The target was a peptidyl-prolyl cis-trans isomerase: MATATFTKVVIKQGTGEPVQTGRSITVHALGQQLVDGKKVKFWSTKDPGQKAFTYQAGMGKVIRGWDDGCMTMRVGETAELTIPGKYGYPDGLSAWSIARNATLVFEIEILSQK

The starting binder was a nanobody: QVQLVESGGGSVQAGGSLRLSCVASGDIFGINVMGWFRQAPGKEREGVAALQLLLRSTYYADSVKGRFTVSLDNAKNTVYLQMNSLKPEDTALYYCAARTNSGNDYGNPELYDYWGQGTQVTVSA

Both chains are numbered sequentially, with no antibody numbering scheme. All structures and effects described here came from computation, and none was measured in the laboratory.

The site consisted largely of target loops, together with Phe42, Trp43 and Phe53 to Tyr55 on strands and Trp66 in a helix. The nanobody's CDR2 placed Leu54 and Leu55 among the aromatic residues there. CDR1 lay along the target loop from Ser94 to Ser97, framework Asn74 hydrogen-bonded to the target backbone at Asp91, Gly92 and Ser94, and CDR3 met the target's Gln50 and Lys51. Each step below was compared with the working design, meaning the best sequence up to that point.

The first step, G30I in CDR1, was predicted to be deleterious. Gly30 had formed a backbone-to-backbone hydrogen bond with the target's Ala95, whereas the mutant could not be placed reliably on the target. A β-branched side chain may have suited this stretch of backbone poorly. The starting sequence remained the working design.

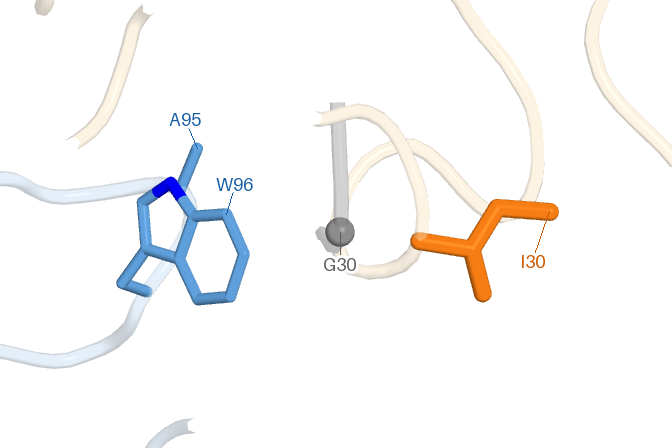
G30I is shown near the target's Ala95 and Trp96, with the old side chain gray, the new one orange and target residues blue, as in all the close-ups. In every panel, a dashed line is a polar contact in that particular model; the text goes by what most predictions agree on, which may be fewer bonds.

With L55N in CDR2, predicted binding was much weaker. Leu55 had rested against the target's Phe53 and Trp66 while its backbone paired with that of Ile63. The mutant gave no trustworthy binding geometry and was discarded. Asparagine is close to leucine in size, but its amide needs hydrogen-bond partners, which these aromatic surroundings probably supplied poorly.

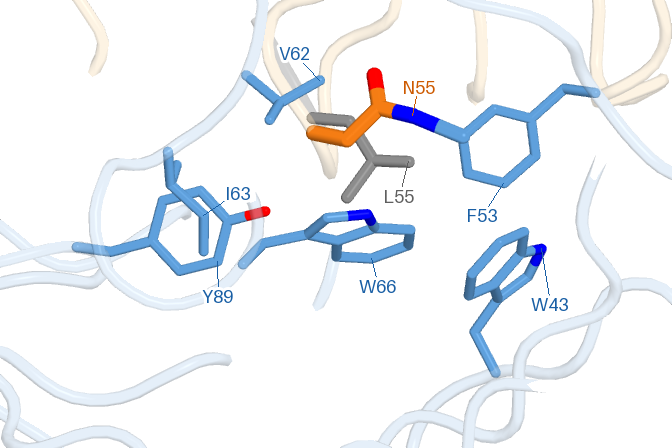
L55N is shown with the target's Trp43, Phe53, Ile63 and Trp66.

N32H+S102R, spanning CDR1 and CDR3, was inferior by the score and was also dropped. Both original residues had hydrogen-bonded to the target's Gln50. Asn32 had also leaned on the target's Trp96, and Ser102 had bonded to its Lys51 backbone. Larger side chains may have disrupted this polar network, but the mutant's position was uncertain and neither mutation could be blamed individually.

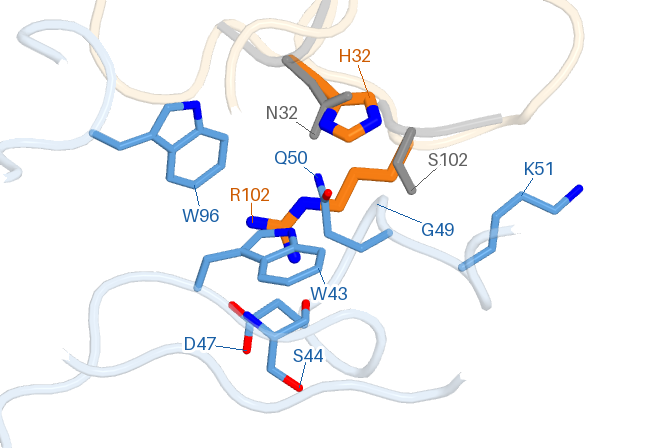
N32H+S102R is overlaid on the earlier design's pose, near the target's Gln50, Lys51 and Trp96.

N104D in CDR3 was predicted to be neutral. Asn104 had only grazed the target's Thr54, and the aspartate made similarly faint contact with the target's Lys51. Opposite charges in loose proximity apparently offered little, so asparagine stayed.

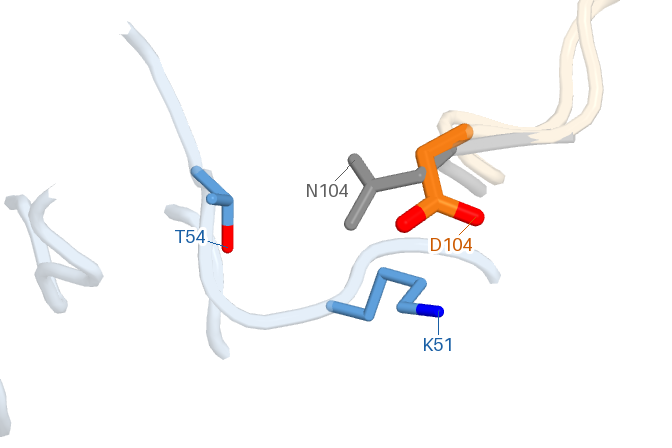
N104D is shown beside the target's Lys51 and Thr54.

Next door, G103T left the score essentially unchanged. Glycine and threonine both just brushed the target's Lys51, suggesting that this position lay at the margin of the interface. The mutation was not retained.

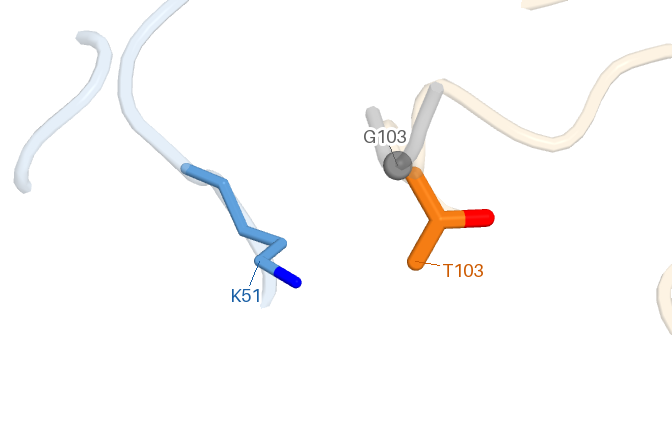
G103T is shown beside the target's Lys51.

S57F+S102N was predicted to stabilize the complex. In CDR2, Ser57 had contacted the target's Phe53 and paired with the backbone of Lys61. Phe57 gave up that hydrogen bond but spread across Phe53, Tyr55 and Lys61. In CDR3, Asn102 kept the bond to the target's Lys51 backbone and replaced the bond to Gln50 with packing against both residues. Elsewhere, the binder's Leu53 gained contact with the target's Leu93, while its Leu54 stopped packing against the target's Tyr89. Broader surface contact plausibly outweighed the lost bonds, although the share of each mutation was unknown. Both entered the working design.

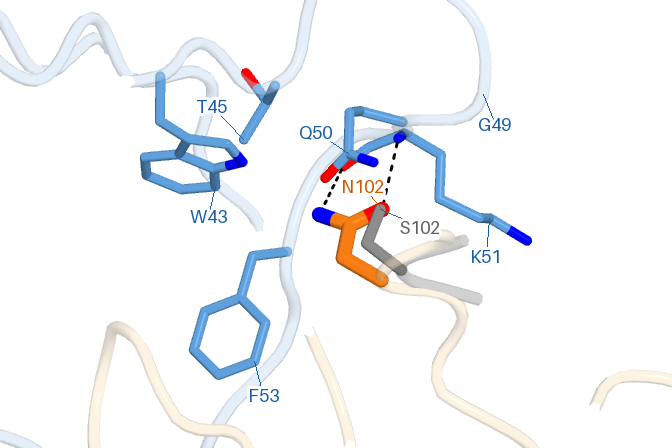
S102N is shown with the target's Trp43, Gln50, Lys51 and Phe53.

For N104Q, the predicted effect was strongly positive. Asn104 had hardly reached the target's Phe53 and Thr54, but glutamine settled against both and hydrogen-bonded to the Thr54 backbone. One additional methylene seemed to bring the amide within range of the strand. This fitted the earlier result with aspartate, which had changed the charge without adding length. Gln104 was carried forward.

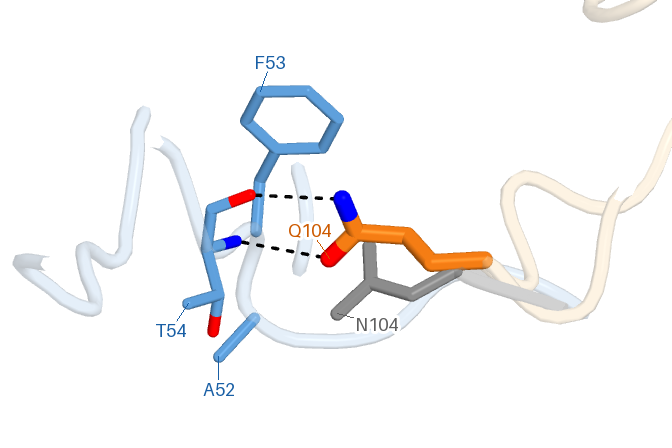
N104Q is shown against the target's Ala52, Phe53 and Thr54.

F57Y made no appreciable difference to predicted binding. Tyrosine covered the same target residues as phenylalanine, namely Phe53, Tyr55 and Lys61, and its hydroxyl found no new hydrogen bond. The ring appeared to be the useful part, and the working design kept Phe57.

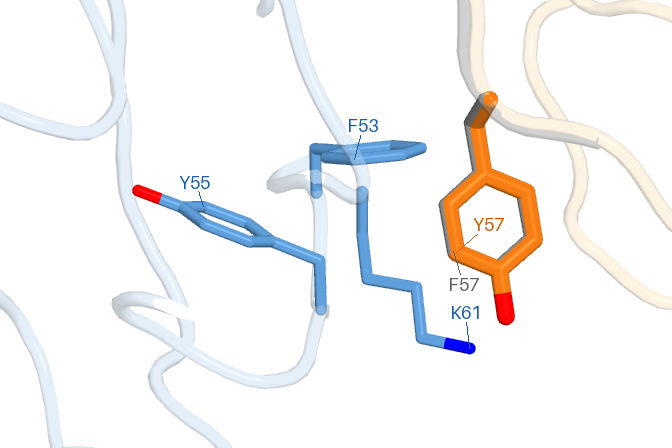
F57Y is shown with the target's Phe53, Tyr55 and Lys61.

L54R+R56H in CDR2 was predicted to destabilize the complex severely. Leu54 had been nestled among the target's Phe42, Trp43, Leu93 and Trp96, with a backbone hydrogen bond to Tyr89, and Arg56 had lain against the target's Ile63 and Tyr89. No dependable arrangement emerged for the mutant, and it was set aside. Forcing a charge into the hydrophobic pocket was a likely cause, though the histidine may have contributed.

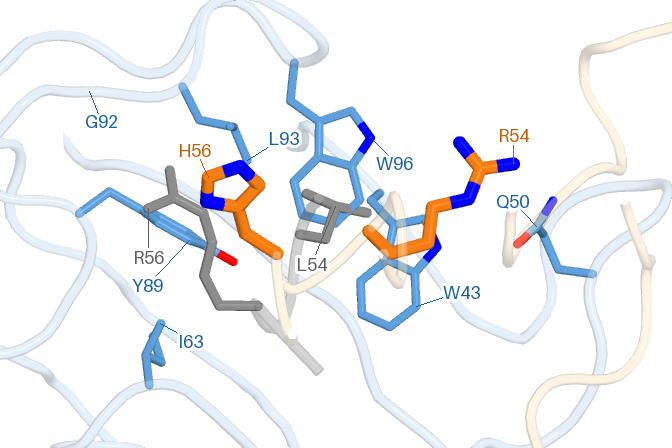
L54R+R56H is shown among the target's Trp43, Ile63, Tyr89, Leu93 and Trp96.

I31L+F57H was superior by the score. In CDR1, Leu31 preserved the backbone hydrogen bond that isoleucine had made to the target's Trp96. His57 still packed against the target's Phe53 and Lys61 but no longer against Tyr55. The binder's Leu55 exchanged the target's Val62 for Trp43 as a partner, and its Asn102 lost packing with the target's Lys51. These shifts did not clearly explain the gain or assign it to either mutation. The pair joined the working design.

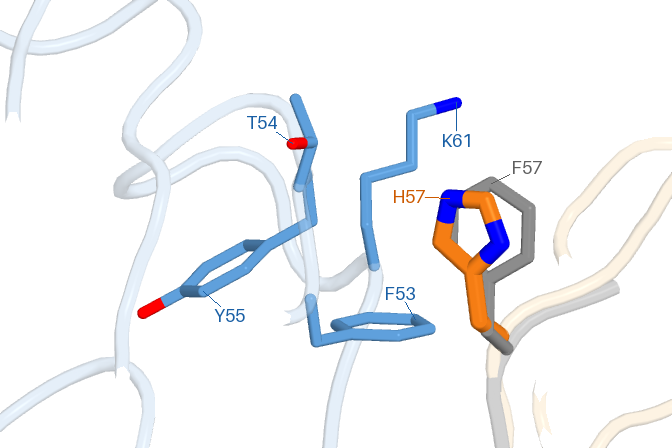
F57H is shown with the target's Phe53, Thr54, Tyr55 and Lys61.

N102D was predicted to be highly deleterious. Like asparagine, aspartate contacted the target's Gln50 and bonded to the Lys51 backbone. Farther away, His57 gained contact with the target's Tyr55, but the binder's Ile28, Gln52 and Leu53 lost their packing against the target's Ala95, Phe53 and Leu93, respectively. The local contacts did not account for the decline. One possibility was that a carboxylate was costly to shield from water here, even near a lysine. Asn102 stayed.

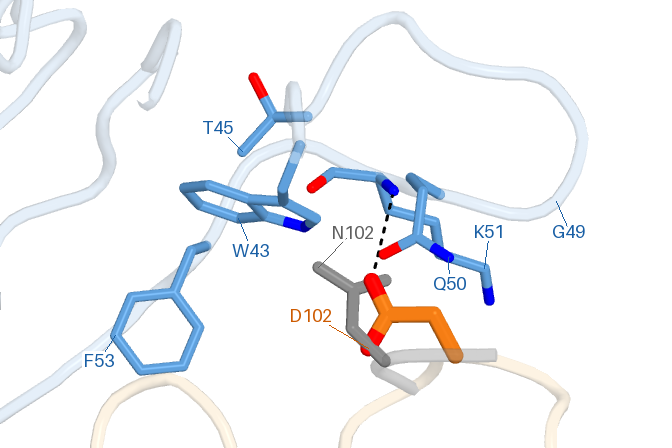
N102D is shown with the target's Trp43, Gln50, Lys51 and Phe53.

The predicted effect of F29Y+G30K in CDR1 was negligible. Phe29 had packed against the target's Trp96, whereas tyrosine only skimmed Ala95 and Ser97. Lys30 maintained the backbone bond to the target's Ala95 and made its own contact with Trp96, so a loss and a gain may have cancelled. Although the pair was not adopted, it showed that position 30 could accept a long side chain, at least in this context.

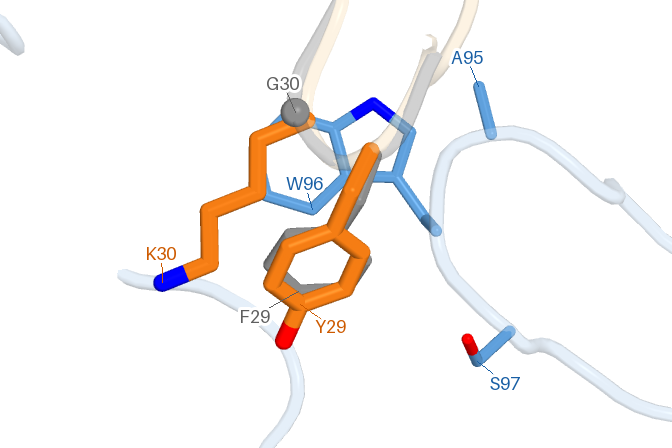
F29Y+G30K is shown along the target's Ala95, Trp96 and Ser97.

Predicted binding became far weaker with Q52A+N101L. In CDR2, Gln52 had rested on the target's Phe53, while alanine held no persistent contact. In CDR3, Asn101 had lightly touched the target's Gly49 and Gln50, and leucine merely grazed Gly49. The loss of packing on Phe53 was the more visible change, but an effect of leucine on the shape of CDR3 could not be excluded. Neither mutation was kept.

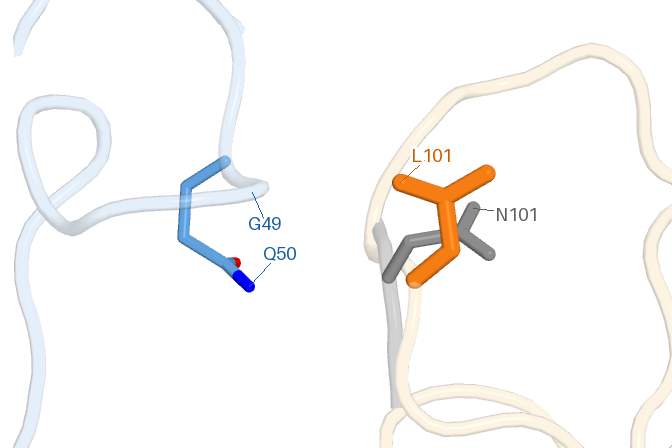
N101L is shown near the target's Gly49 and Gln50.

L55I had a negative predicted effect. Isoleucine retained the packing against the target's Trp43, Phe53 and Trp66 and the backbone bond with Ile63, and the binder's Asn77 even gained a hydrogen bond to the target's Ser94. The contacts therefore offered no explanation. Taken with L55N, the result suggested that this pocket was sensitive to shape as well as polarity, and leucine remained.

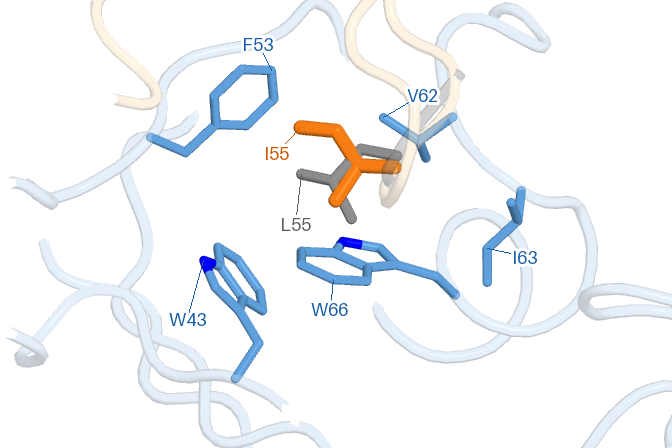
L55I is shown among the target's Trp43, Phe53, Val62, Ile63 and Trp66.

G30S+N101W was markedly inferior by the score and was rejected. Ser30 kept the backbone bond to the target's Ala95 and added contact with Trp96, while Trp101 packed against the target's Lys51 instead of brushing Gly49 and Gln50. However, the binder's Ile28 and Phe29 lost their packing against the target's Ala95 and Trp96, respectively. The new contacts may have come at the expense of the seating of CDR1, with either mutation potentially responsible.

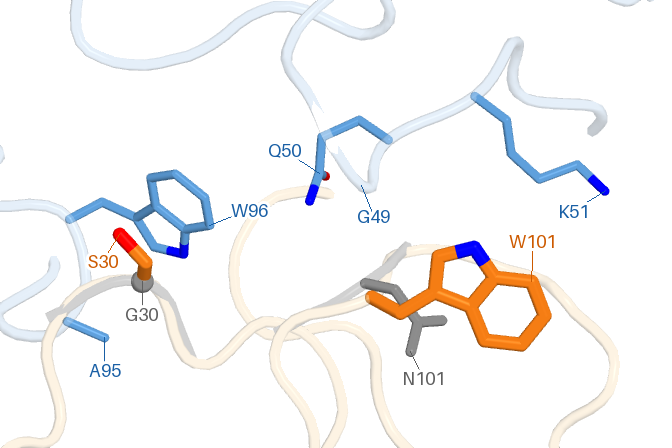
G30S+N101W is shown with the target's Gln50, Lys51, Ala95 and Trp96.

R56L was predicted to destabilize the complex. Arginine had spanned the target's Ile63 and Tyr89, but leucine reached only Ile63. The binder's Leu53 and Leu54 also lost contact with the target's Leu93, and its Leu55 traded the target's Trp43 for Val62. New hydrogen bonds from the binder's Asn74 and Asn77 to the target's Ser94 evidently did not compensate. The long arginine may have helped hold CDR2 in place, and it was retained.

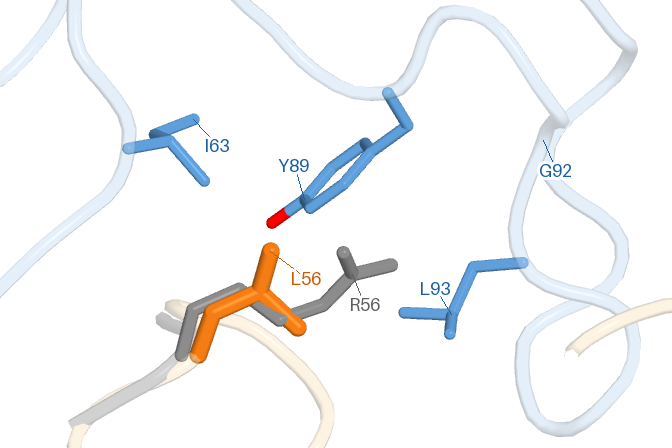
R56L is shown with the target's Ile63, Tyr89, Gly92 and Leu93.

L53I+Q104G was predicted to be strongly deleterious. Ile53 touched the target's Leu93 as leucine had, but Gly104 gave up both the packing against the target's Phe53 and Thr54 and the bond to the Thr54 backbone. The binder's Leu54, Leu55 and Arg56 also lost contact with the target's Leu93, Trp43 and Ile63, respectively, despite gains by Leu55 on the target's Val62 and by Asn77 on its Ser94. Given the earlier benefit of N104Q, removing glutamine probably explained much of the decline, though L53I was never tested alone. The working design was unchanged.

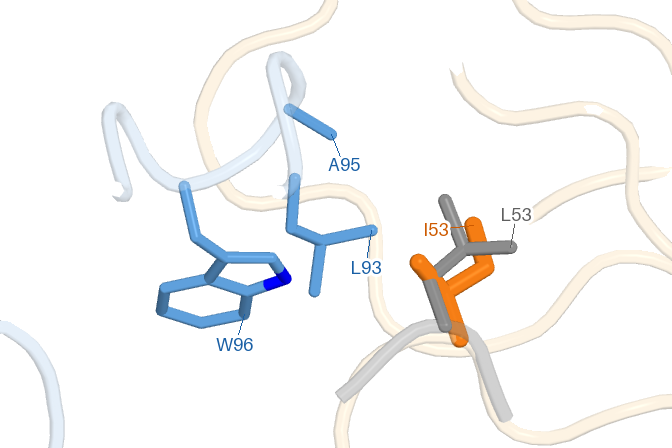
L53I is shown near the target's Leu93, Ala95 and Trp96.

The best design overall carried I31L+S57H+S102N+N104Q. Its interface was modelled with confidence, and its predicted binding was much stronger than that of the starting nanobody.

Its sequence was: QVQLVESGGGSVQAGGSLRLSCVASGDIFGLNVMGWFRQAPGKEREGVAALQLLLRHTYYADSVKGRFTVSLDNAKNTVYLQMNSLKPEDTALYYCAARTNNGQDYGNPELYDYWGQGTQVTVSA

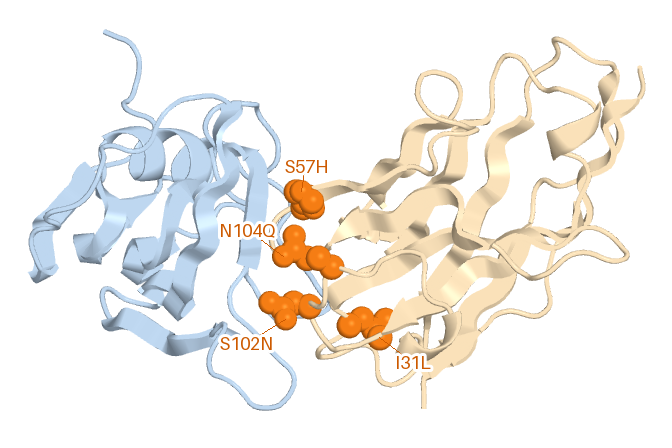
The whole final complex is shown with the target pale blue, the binder pale orange and the side chains that differ from the start as orange spheres.

For this target, the predictions favored a hydrophobic CDR2 core, with the binder's Leu54 and Leu55 seated among the target's Phe42, Trp43, Phe53, Trp66, Leu93 and Trp96. Around that core they favored a long arginine at binder position 56 and a ring at 57, with histidine in the best combination. In CDR3 they favored a neutral amide at 102 and, as the clearest single gain, a glutamine at 104 long enough to reach the target's Thr54 backbone. CDR1 backbone bonds to the target's Ala95 and Trp96, the bond from Asn32 to the target's Gln50, and the framework contacts of Asn74 completed the interface.

The predictions disfavored asparagine or isoleucine at binder position 55, leucine at 56, isoleucine at 30 and a negative charge at 102. Evidence from paired mutations alone also argued against a charge at 54, large residues at 32 and 102, bulky hydrophobic residues at 101, and trimming the glutamines at 52 or 104.